# Tuning a nanobody against a helix-turn-helix protein

Our target was a helix-turn-helix domain-containing protein from Actinomycetes.

Target sequence: MVHRVQVRAIDNDERNRLLRIVRRSSGSVVTWRRAQMVLLSAQGMGVPEIAKVTFTSPDRVRDVLHDFNADGFDSLKPKYQAGGHRSSACLSGSRSRRSR

Starting nanobody binder, numbered sequentially along the chain: QVQLVETGGGLVQAGGSLRLSCVASGGTFRIIATGWFRQAPGKERDFVAGIQSLFDATYYQDSVKGRFTISRDNAKNTVYLQMNSLKPEDTAVYYCKAYYRLLSNPSVLNDVWGRGTLVTVSS

Co-folded model of the target and the binder:
């Protein structure tokens, strides 16, 4: 693994904002999951491990980290998806509503 | 070391329900995520549902969404899969898989599979 995709350095304000997104479990499931991936990367977890514990593909994780590095928090919000991305069917956006 | 035991499989008619349990034991560990997978004869193990323990994030294969619910009980180191509106195509051996860290070596992400429990859905 010579090239490791990981999130850029984030400051305390960014970290706290990501934590609030993840802890509240409110809003879009897509946003919440992307925030989890970013936080895991910021803690030093690599793409393969992030993919395992979030039950998604390494490609999806790489895309999320690249997009966050480029566009920051705007990248976490769902972009309009016309469907058709070749993500595996093993990822669905079902929310577990333990939110409070 | 860490072991997973699945229970709750069996024979059920189409439209019926089953609840699977996955109990983790063996040593001092912290579960990071647990998933349910299933394997029909002649096929690979396919992801069904998963739960990340840190914030109870849940993940579902599209074919089971709305019918299956994954949950966990921290106090019992147990993850459940509630399977409703079962169909014959849900027939498979169901396996749980856990990703965990040992307190003795928290820098390493380990995994372990259970032995599986058979679910048969008759038409």
């Amino acid at each position: 693994m010579v090239h490791r995709v990981q999130v850029r350095a984030i400051d305390n304000d960014e970290r706290n904002r990501l934590l609030r997104i993840v802890r509240r479990s409110s809003g879009s499931v897509v946003t919440w999951r992307r925030a989890q991936m970013v936080l895991l990367s910021a803690q030093g977890m690599g793409v393969p491990e992030i993919a395992k514990v979030t039950f998604t593909s390494p490609d999806r994780v790489r895309d999320v980290l690249h997009d966050f590095n480029a566009d920051g928090f705007d990248s976490l919000k769902p972009k309009y998806q016309a469907g058709g991305h070749r993500s595996s069917a093993c990822l669905s956006g079902s929310r577990s509503r333990r939110s409070r | 070391q860490v072991q997973l035991v699945e229970t709750g499989g069996g024979l059920v008619q189409a439209g019926g329900s089953l609840r699977l349990s996955c109990v983790a034991s063996g040593g001092t560990f912290r579960i990071i995520a647990t998933g349910w997978f299933r394997q029909a004869p002649g096929k690979e193990r396919d992801f069904v549902a998963g739960i990340q323990s840190l914030f109870d994030a849940t993940y579902y294969q599209d074919s089971v969404k709305g019918r299956f619910t994954i949950s966990r009980d921290n106090a019992k180191n147990t993850v459940y899969l509630q399977m409703n509106s079962l169909k014959p195509e849900d027939t498979a051996v169901y396996y749980c898989k856990a990703y965990y860290r040992l307190l003795s070596n928290p820098s390493v992400l380990n995994d372990v599979w259970g032995r599986g429990t058979l679910v048969t859905v008759s038409s």

Every structure and outcome here was computed rather than measured, and real binding may differ.

## 1. Binder position 32

Honestly, the Ile32 to Val mutant looked like a wash in the predictions. The shorter CDR1 side chain still rested against the target's Val53, so a small hydrophobic group apparently sufficed. The binder shifted, gaining some packing while losing others and the hydrogen bond from its Thr58 backbone to target Arg33. The starting design remained the running best.

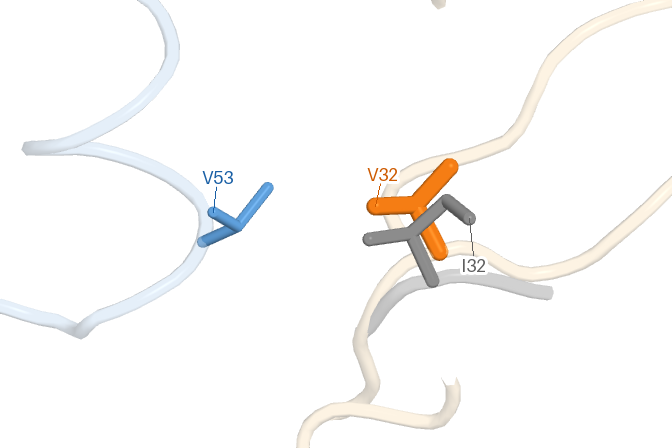
Binder Ile32 to Val beside target Val53, with the old side chain gray, the new one orange and the target's residues blue. The close-ups each come from a single predicted structure, whose polar contacts are dashed; the text follows the consensus of the predictions, so the two can differ.

## 2. Binder positions 57, 59 and 109

Ala57 to Leu, Tyr59 to Lys and Leu109 to Ile in the binder were expected to leave affinity about intact. In CDR2, Leu57 kept the contact with target Trp32 and also reached Gln36. Lys59 gave up the tyrosine's hydrogen bond to Gln36 for one to the backbone of target Phe55. In CDR3, Ile109 traded target Val53 for Met45. The gains and losses may have cancelled, and nothing was carried forward.

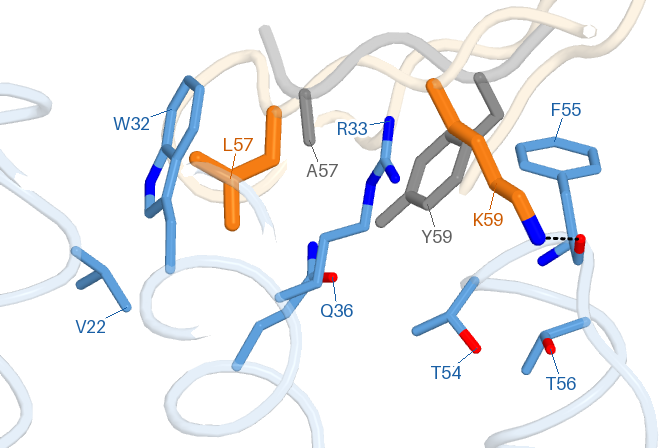
Binder Tyr59 to Lys and Ala57 to Leu near target Trp32, Arg33, Gln36 and Phe55.

## 3. Binder positions 50, 59 and 109

Gly50 to Trp, Tyr59 to Ile and Leu109 to His greatly weakened predicted binding. The mutant could not be placed reliably, so we had only the old contacts to go on. Gly50 had just grazed target Phe55, and tryptophan may have been too bulky there. Isoleucine also lacked the hydroxyl needed for Tyr59's bond to target Gln36. The running best stood.

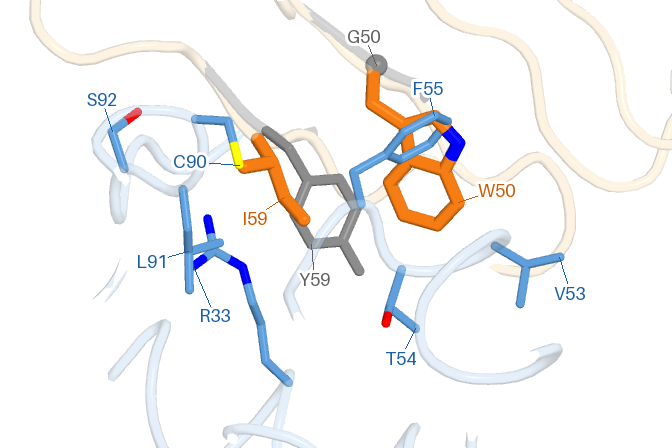
Binder Tyr59 to Ile and Gly50 to Trp, overlaid on the earlier pose near target Arg33, Thr54 and Phe55.

## 4. Binder positions 56, 59 and 109

With Asp56 to Tyr, Tyr59 to Ala and Leu109 to Thr, predicted affinity decreased relative to the running best. Again the binder's position was uncertain. Asp56 had made only glancing contact, but Tyr59 had lain against target Arg33, Thr54 and Phe55, and Leu109 against Glu49 and Val53. Shrinking both plausibly cost packing, and the mutant was dropped.

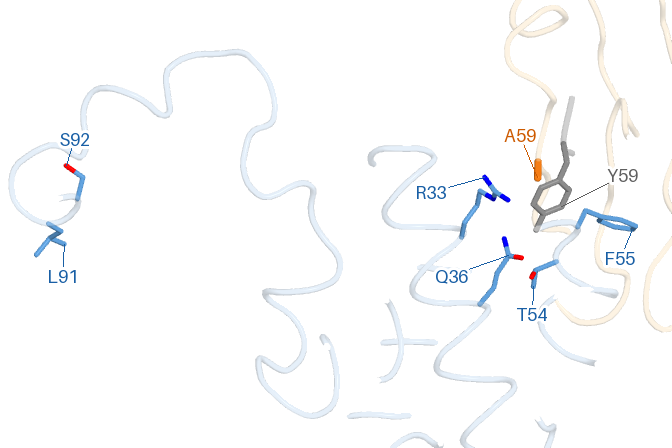
Binder Tyr59 to Ala near target Arg33, Gln36, Thr54 and Phe55.

## 5. Binder positions 55, 99 and 109

Once Phe55 to Gln, Tyr99 to Asp and Leu109 to Arg were introduced, the binder was predicted to be far weaker. No dependable pose emerged. The binder's Phe55 had touched target Val22, while Tyr99 and Leu109 had both leaned on Val53. Putting polar or charged groups against these hydrophobic residues probably hurt, though no single substitution could be blamed. None was kept.

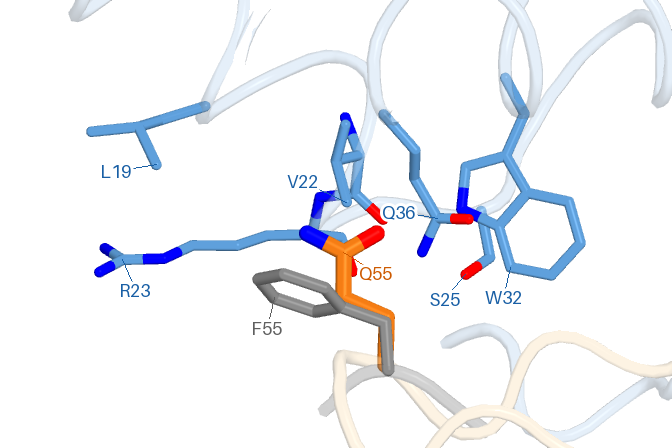
Binder Phe55 to Gln, overlaid on the earlier pose near target Leu19, Val22 and Arg23.

## 6. Binder positions 52 and 59

With Gln52 to Trp and Tyr59 to Arg, the expectation was that affinity would decrease. In CDR2, Gln52 had sat at the edge of contact with target Gln36, Leu40, Val53 and Thr54, where a large ring might not fit. Without a trustworthy pose we could not separate that from the change at 59, and the running best held.

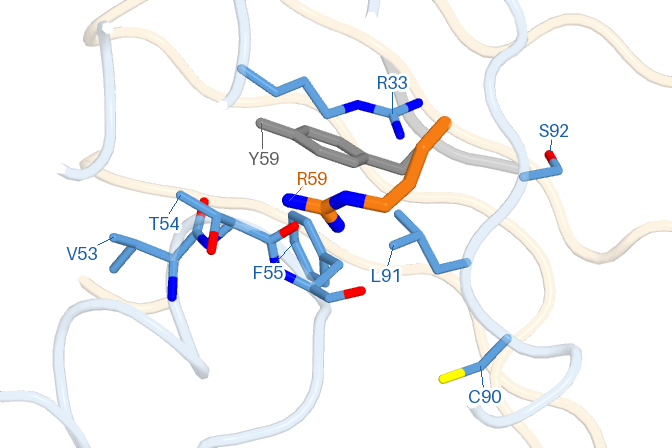
Binder Tyr59 to Arg, overlaid on the earlier pose near target Arg33, Thr54 and Phe55.

## 7. Binder positions 34, 59 and 109

Honestly, the mutant with Thr34 to Ile, Tyr59 to Gln and Leu109 to Lys looked no better or worse in the predictions. Ile34 stayed peripheral, and Gln59 replaced the tyrosine's packing with a hydrogen bond to target Arg33. As the binder shifted, its Lys109 and Asp111 formed salt bridges with target Glu49 and Lys52, respectively, but its Ile32 left Val53. The charge pairs perhaps only repaid the lost packing, and we stayed with the starting design.

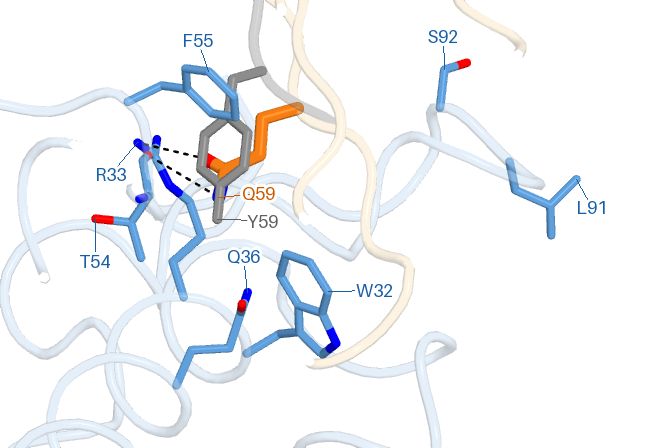
Binder Tyr59 to Gln near target Arg33, Gln36, Thr54 and Phe55.

## 8. Binder positions 52, 54 and 57

Gln52 to Asn, Leu54 to Phe and Ala57 to Gly in the binder were expected to raise affinity. Notice what happened in CDR2. Leu54 had made no consistent contact, but Phe54 settled onto target Leu40, Met45 and Val53, a hydrophobic patch well suited to an aromatic ring. The shorter amide of Asn52 hydrogen-bonded to the backbone of target Val53, while Gly57 largely let go of Trp32.

The pose shifted, and the binder's Tyr99 and Leu109 came off target Val53. The new contacts presumably outweighed the losses, but the credit belonged to the set. All three substitutions entered the running best.

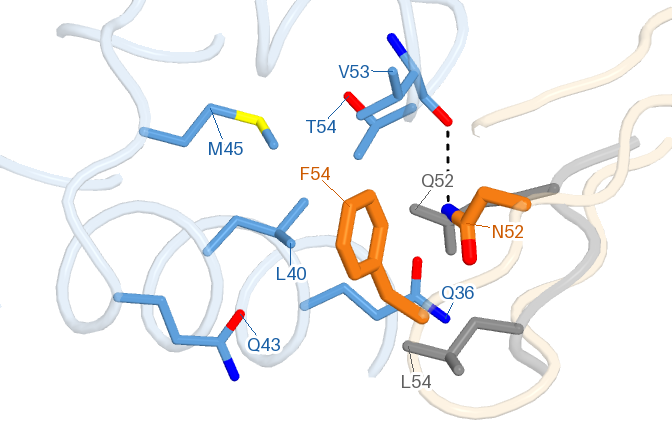
Binder Gln52 to Asn and Leu54 to Phe near target Leu40, Met45 and Val53.

## 9. Binder positions 52, 55 and 59

Asn52 to Pro, Phe55 to Met and Tyr59 to Ile sharply weakened modelled binding. The resulting pose was unreliable. Proline could not donate Asn52's hydrogen bond to target Val53, and it may have distorted CDR2. The rings at binder positions 55 and 59, both of which had been well packed, disappeared too. We kept the running best.

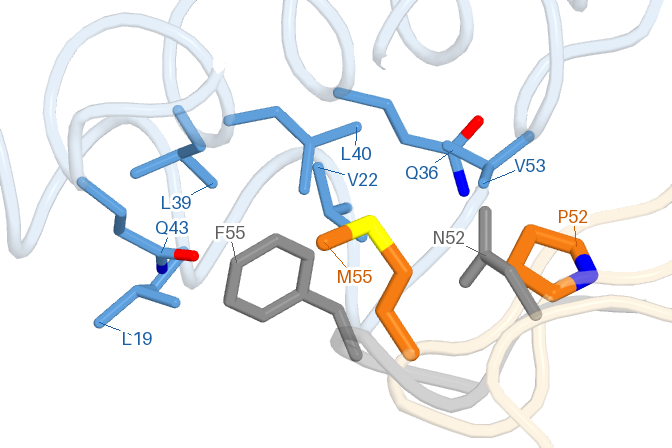
Binder Phe55 to Met and Asn52 to Pro near target Val22, Gln36, Leu39, Leu40 and Val53.

## 10. Binder positions 52, 99 and 109

For Asn52 to Leu, Tyr99 to Asp and Leu109 to Lys, computed affinity fell far below the running best. There was no convincing placement. Leucine removed the amide that bonded to target Val53, and aspartate removed the ring lying on target Lys52. Lys109 had been tolerated in mutant 7, so I suspected the other two substitutions more. All were discarded.

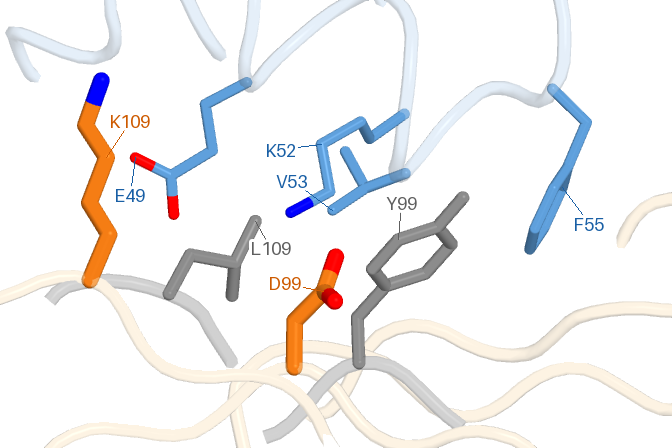
Binder Leu109 to Lys and Tyr99 to Asp near target Glu49, Lys52, Val53 and Phe55.

## 11. Binder positions 52 and 55

Once Asn52 to Leu and Phe55 to Gly were introduced, the design became a much weaker binder in the prediction. Its pose was again unresolved. Besides losing the Asn52 hydrogen bond, it had no side chain left at 55 to cover target Val22, Gln36, Leu39 and Leu40. Either loss could have mattered, and the running best stayed.

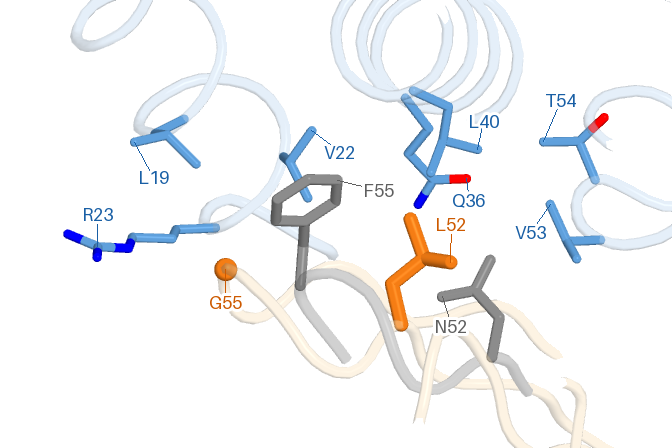
Binder Phe55 to Gly and Asn52 to Leu near target Val22, Gln36, Leu40 and Val53.

## 12. Binder position 59

With Tyr59 to Arg alone, affinity was predicted to increase. The binder shifted, and Arg59 hydrogen-bonded to the backbone of target Phe55 while packing against that residue and Arg33. A long, flexible hydrogen-bond donor seemed to suit this target loop, despite the nearby positive charge of Arg33 and the lost bond to Gln36.

Remember that mutant 6 carried this same substitution and fared worse. Its Trp52, or its different CDR2 background, may explain the contrast. Arg59 joined the running best.

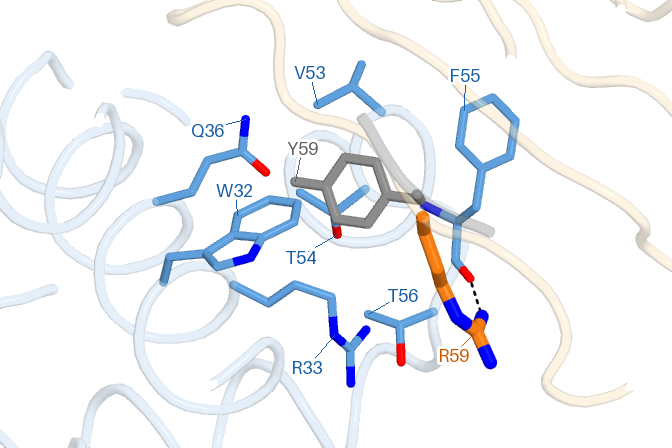
Binder Tyr59 to Arg near target Arg33, Gln36, Thr54 and Phe55.

## 13. Binder position 55

Honestly, Phe55 to Leu looked like a draw in the modelling. By now the binder's ring lay against target Leu19, Val22 and Leu39, and leucine held on to Val22 alone. That suggested a smaller hydrophobic side chain could cover the essential part of this surface. The running best retained phenylalanine.

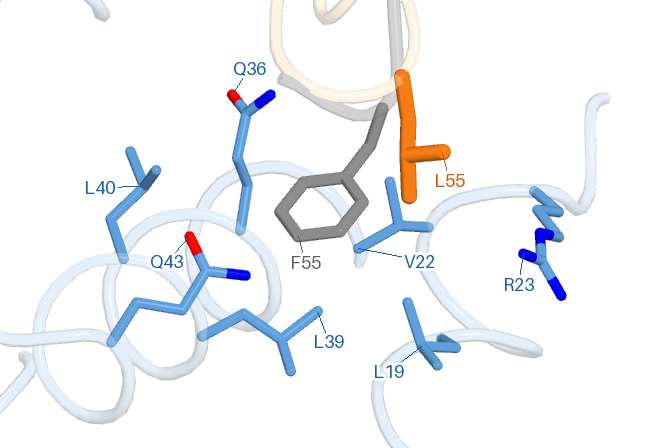
Binder Phe55 to Leu near target Leu19, Val22 and Leu39.

## 14. Binder positions 34, 52 and 59

Thr34 to Trp, Asn52 to Thr and Arg59 to Met in the binder were expected to lower affinity. Trp34 still only brushed target Phe55. Thr52 lost the asparagine's hydrogen bonds to target Gln36 and the Val53 backbone, and Met59 packed broadly but lost the bond to the target's Phe55 backbone. The binder's Phe54 also slipped off Val53 as the pose moved. New contacts elsewhere apparently could not compensate, and the mutant was set aside.

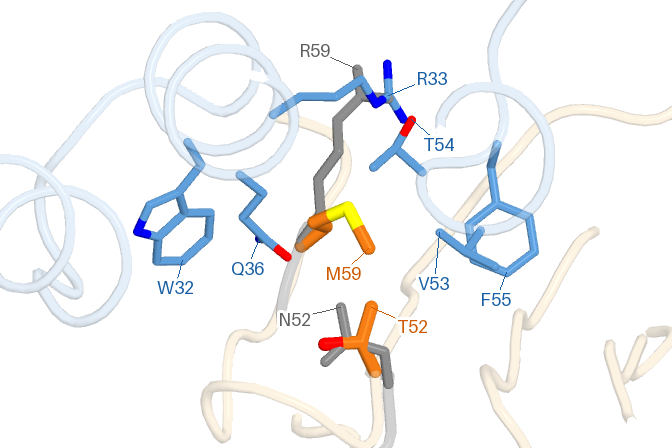
Binder Arg59 to Met and Asn52 to Thr near target Arg33, Gln36, Val53 and Phe55, with the old binder overlaid on the new pose.

## 15. Binder positions 31 and 55

Ile31 to Leu and Phe55 to Tyr strengthened predicted binding. Position 31, in CDR1, had no lasting target contact before or after. Tyr55 kept target Leu19 and Val22 and exchanged Leu39 for Arg23, so its polar-tipped ring may have suited this border between hydrophobic and charged surface. Tyrosine seemed the likelier contributor, but it was never tested alone. Both substitutions went into the running best.

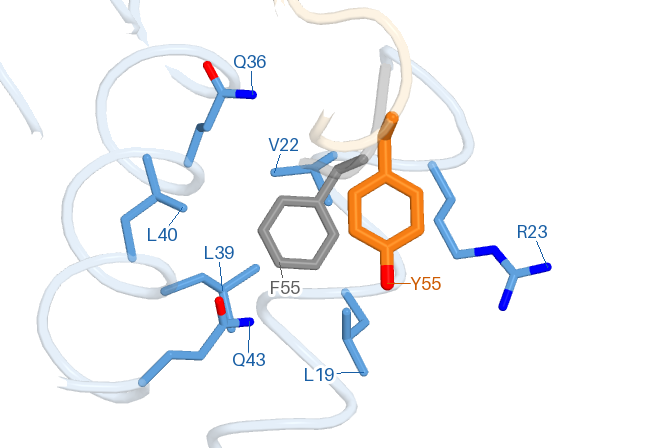
Binder Phe55 to Tyr near target Leu19, Val22, Arg23 and Leu39.

## 16. Binder position 50

With Gly50 to Ala, predicted affinity decreased relative to the running best. The added methyl group packed against target Phe55, but the binder's Arg59 lost its own packing there. The binder's Tyr55 also left target Arg23 for Leu39 and a hydrogen bond to Gln43. Even a methyl may have crowded this spot, in keeping with the tryptophan in mutant 3. Glycine stayed.

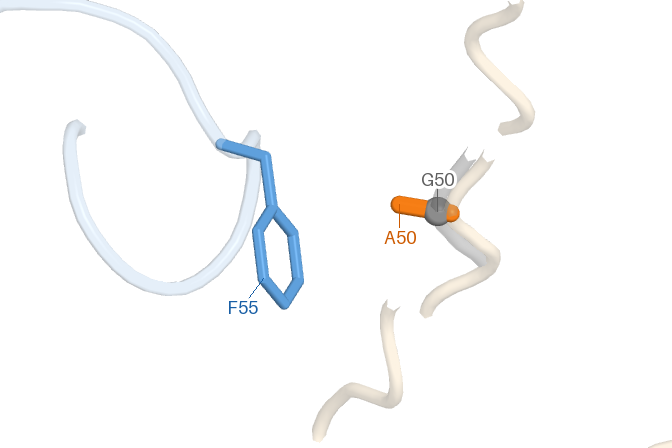
Binder Gly50 to Ala beside target Phe55.

## What this target wanted

Mutant 15 was the best overall, with a confidently modelled interface and predicted binding far better than at the start. It carried Ile31 to Leu, Gln52 to Asn, Leu54 to Phe, Phe55 to Tyr, Ala57 to Gly and Tyr59 to Arg.

Final binder: QVQLVETGGGLVQAGGSLRLSCVASGGTFRLIATGWFRQAPGKERDFVAGINSFYDGTRYQDSVKGRFTISRDNAKNTVYLQMNSLKPEDTAVYYCKAYYRLLSNPSVLNDVWGRGTLVTVSS

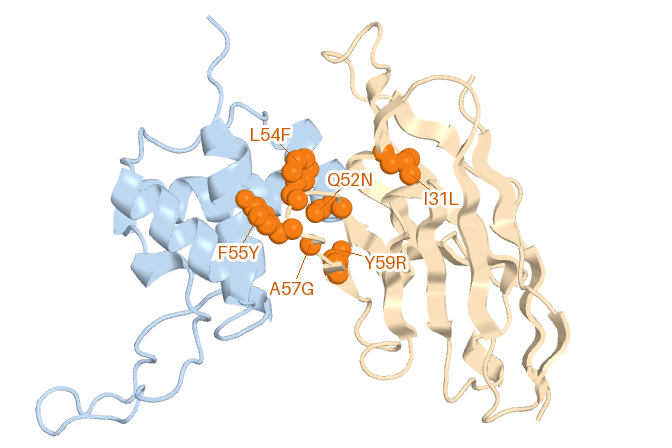
The whole final complex, with the target pale blue, the binder pale orange and the side chains that differ from the start as orange spheres.

So what did the predictions favor? In CDR2, they favored aromatic rings on the target's hydrophobic patches: Phe54 on Leu40, Met45 and Val53, and Tyr55 on Leu19, Val22 and Arg23. They also favored hydrogen-bond donors that reached the target's backbone, with the compact Asn52 at Val53 and the long Arg59 at Phe55.

Around these, the binder's Ile32 and Ala33 covered target Val53, while its Ala33, Phe37, Phe47 and Tyr99 surrounded target Phe55. In CDR3, Tyr99 and Leu109 lay against target Lys52, and Arg101 paired with target Glu49. Binder position 109 tolerated both hydrophobic and charged side chains.

The clearest thing to avoid was a side chain at binder position 50. The predictions also disfavored mutants that replaced Asn52, put glutamine, methionine or glycine at 55, or put aspartate at 99, although those warnings all came from combined substitutions.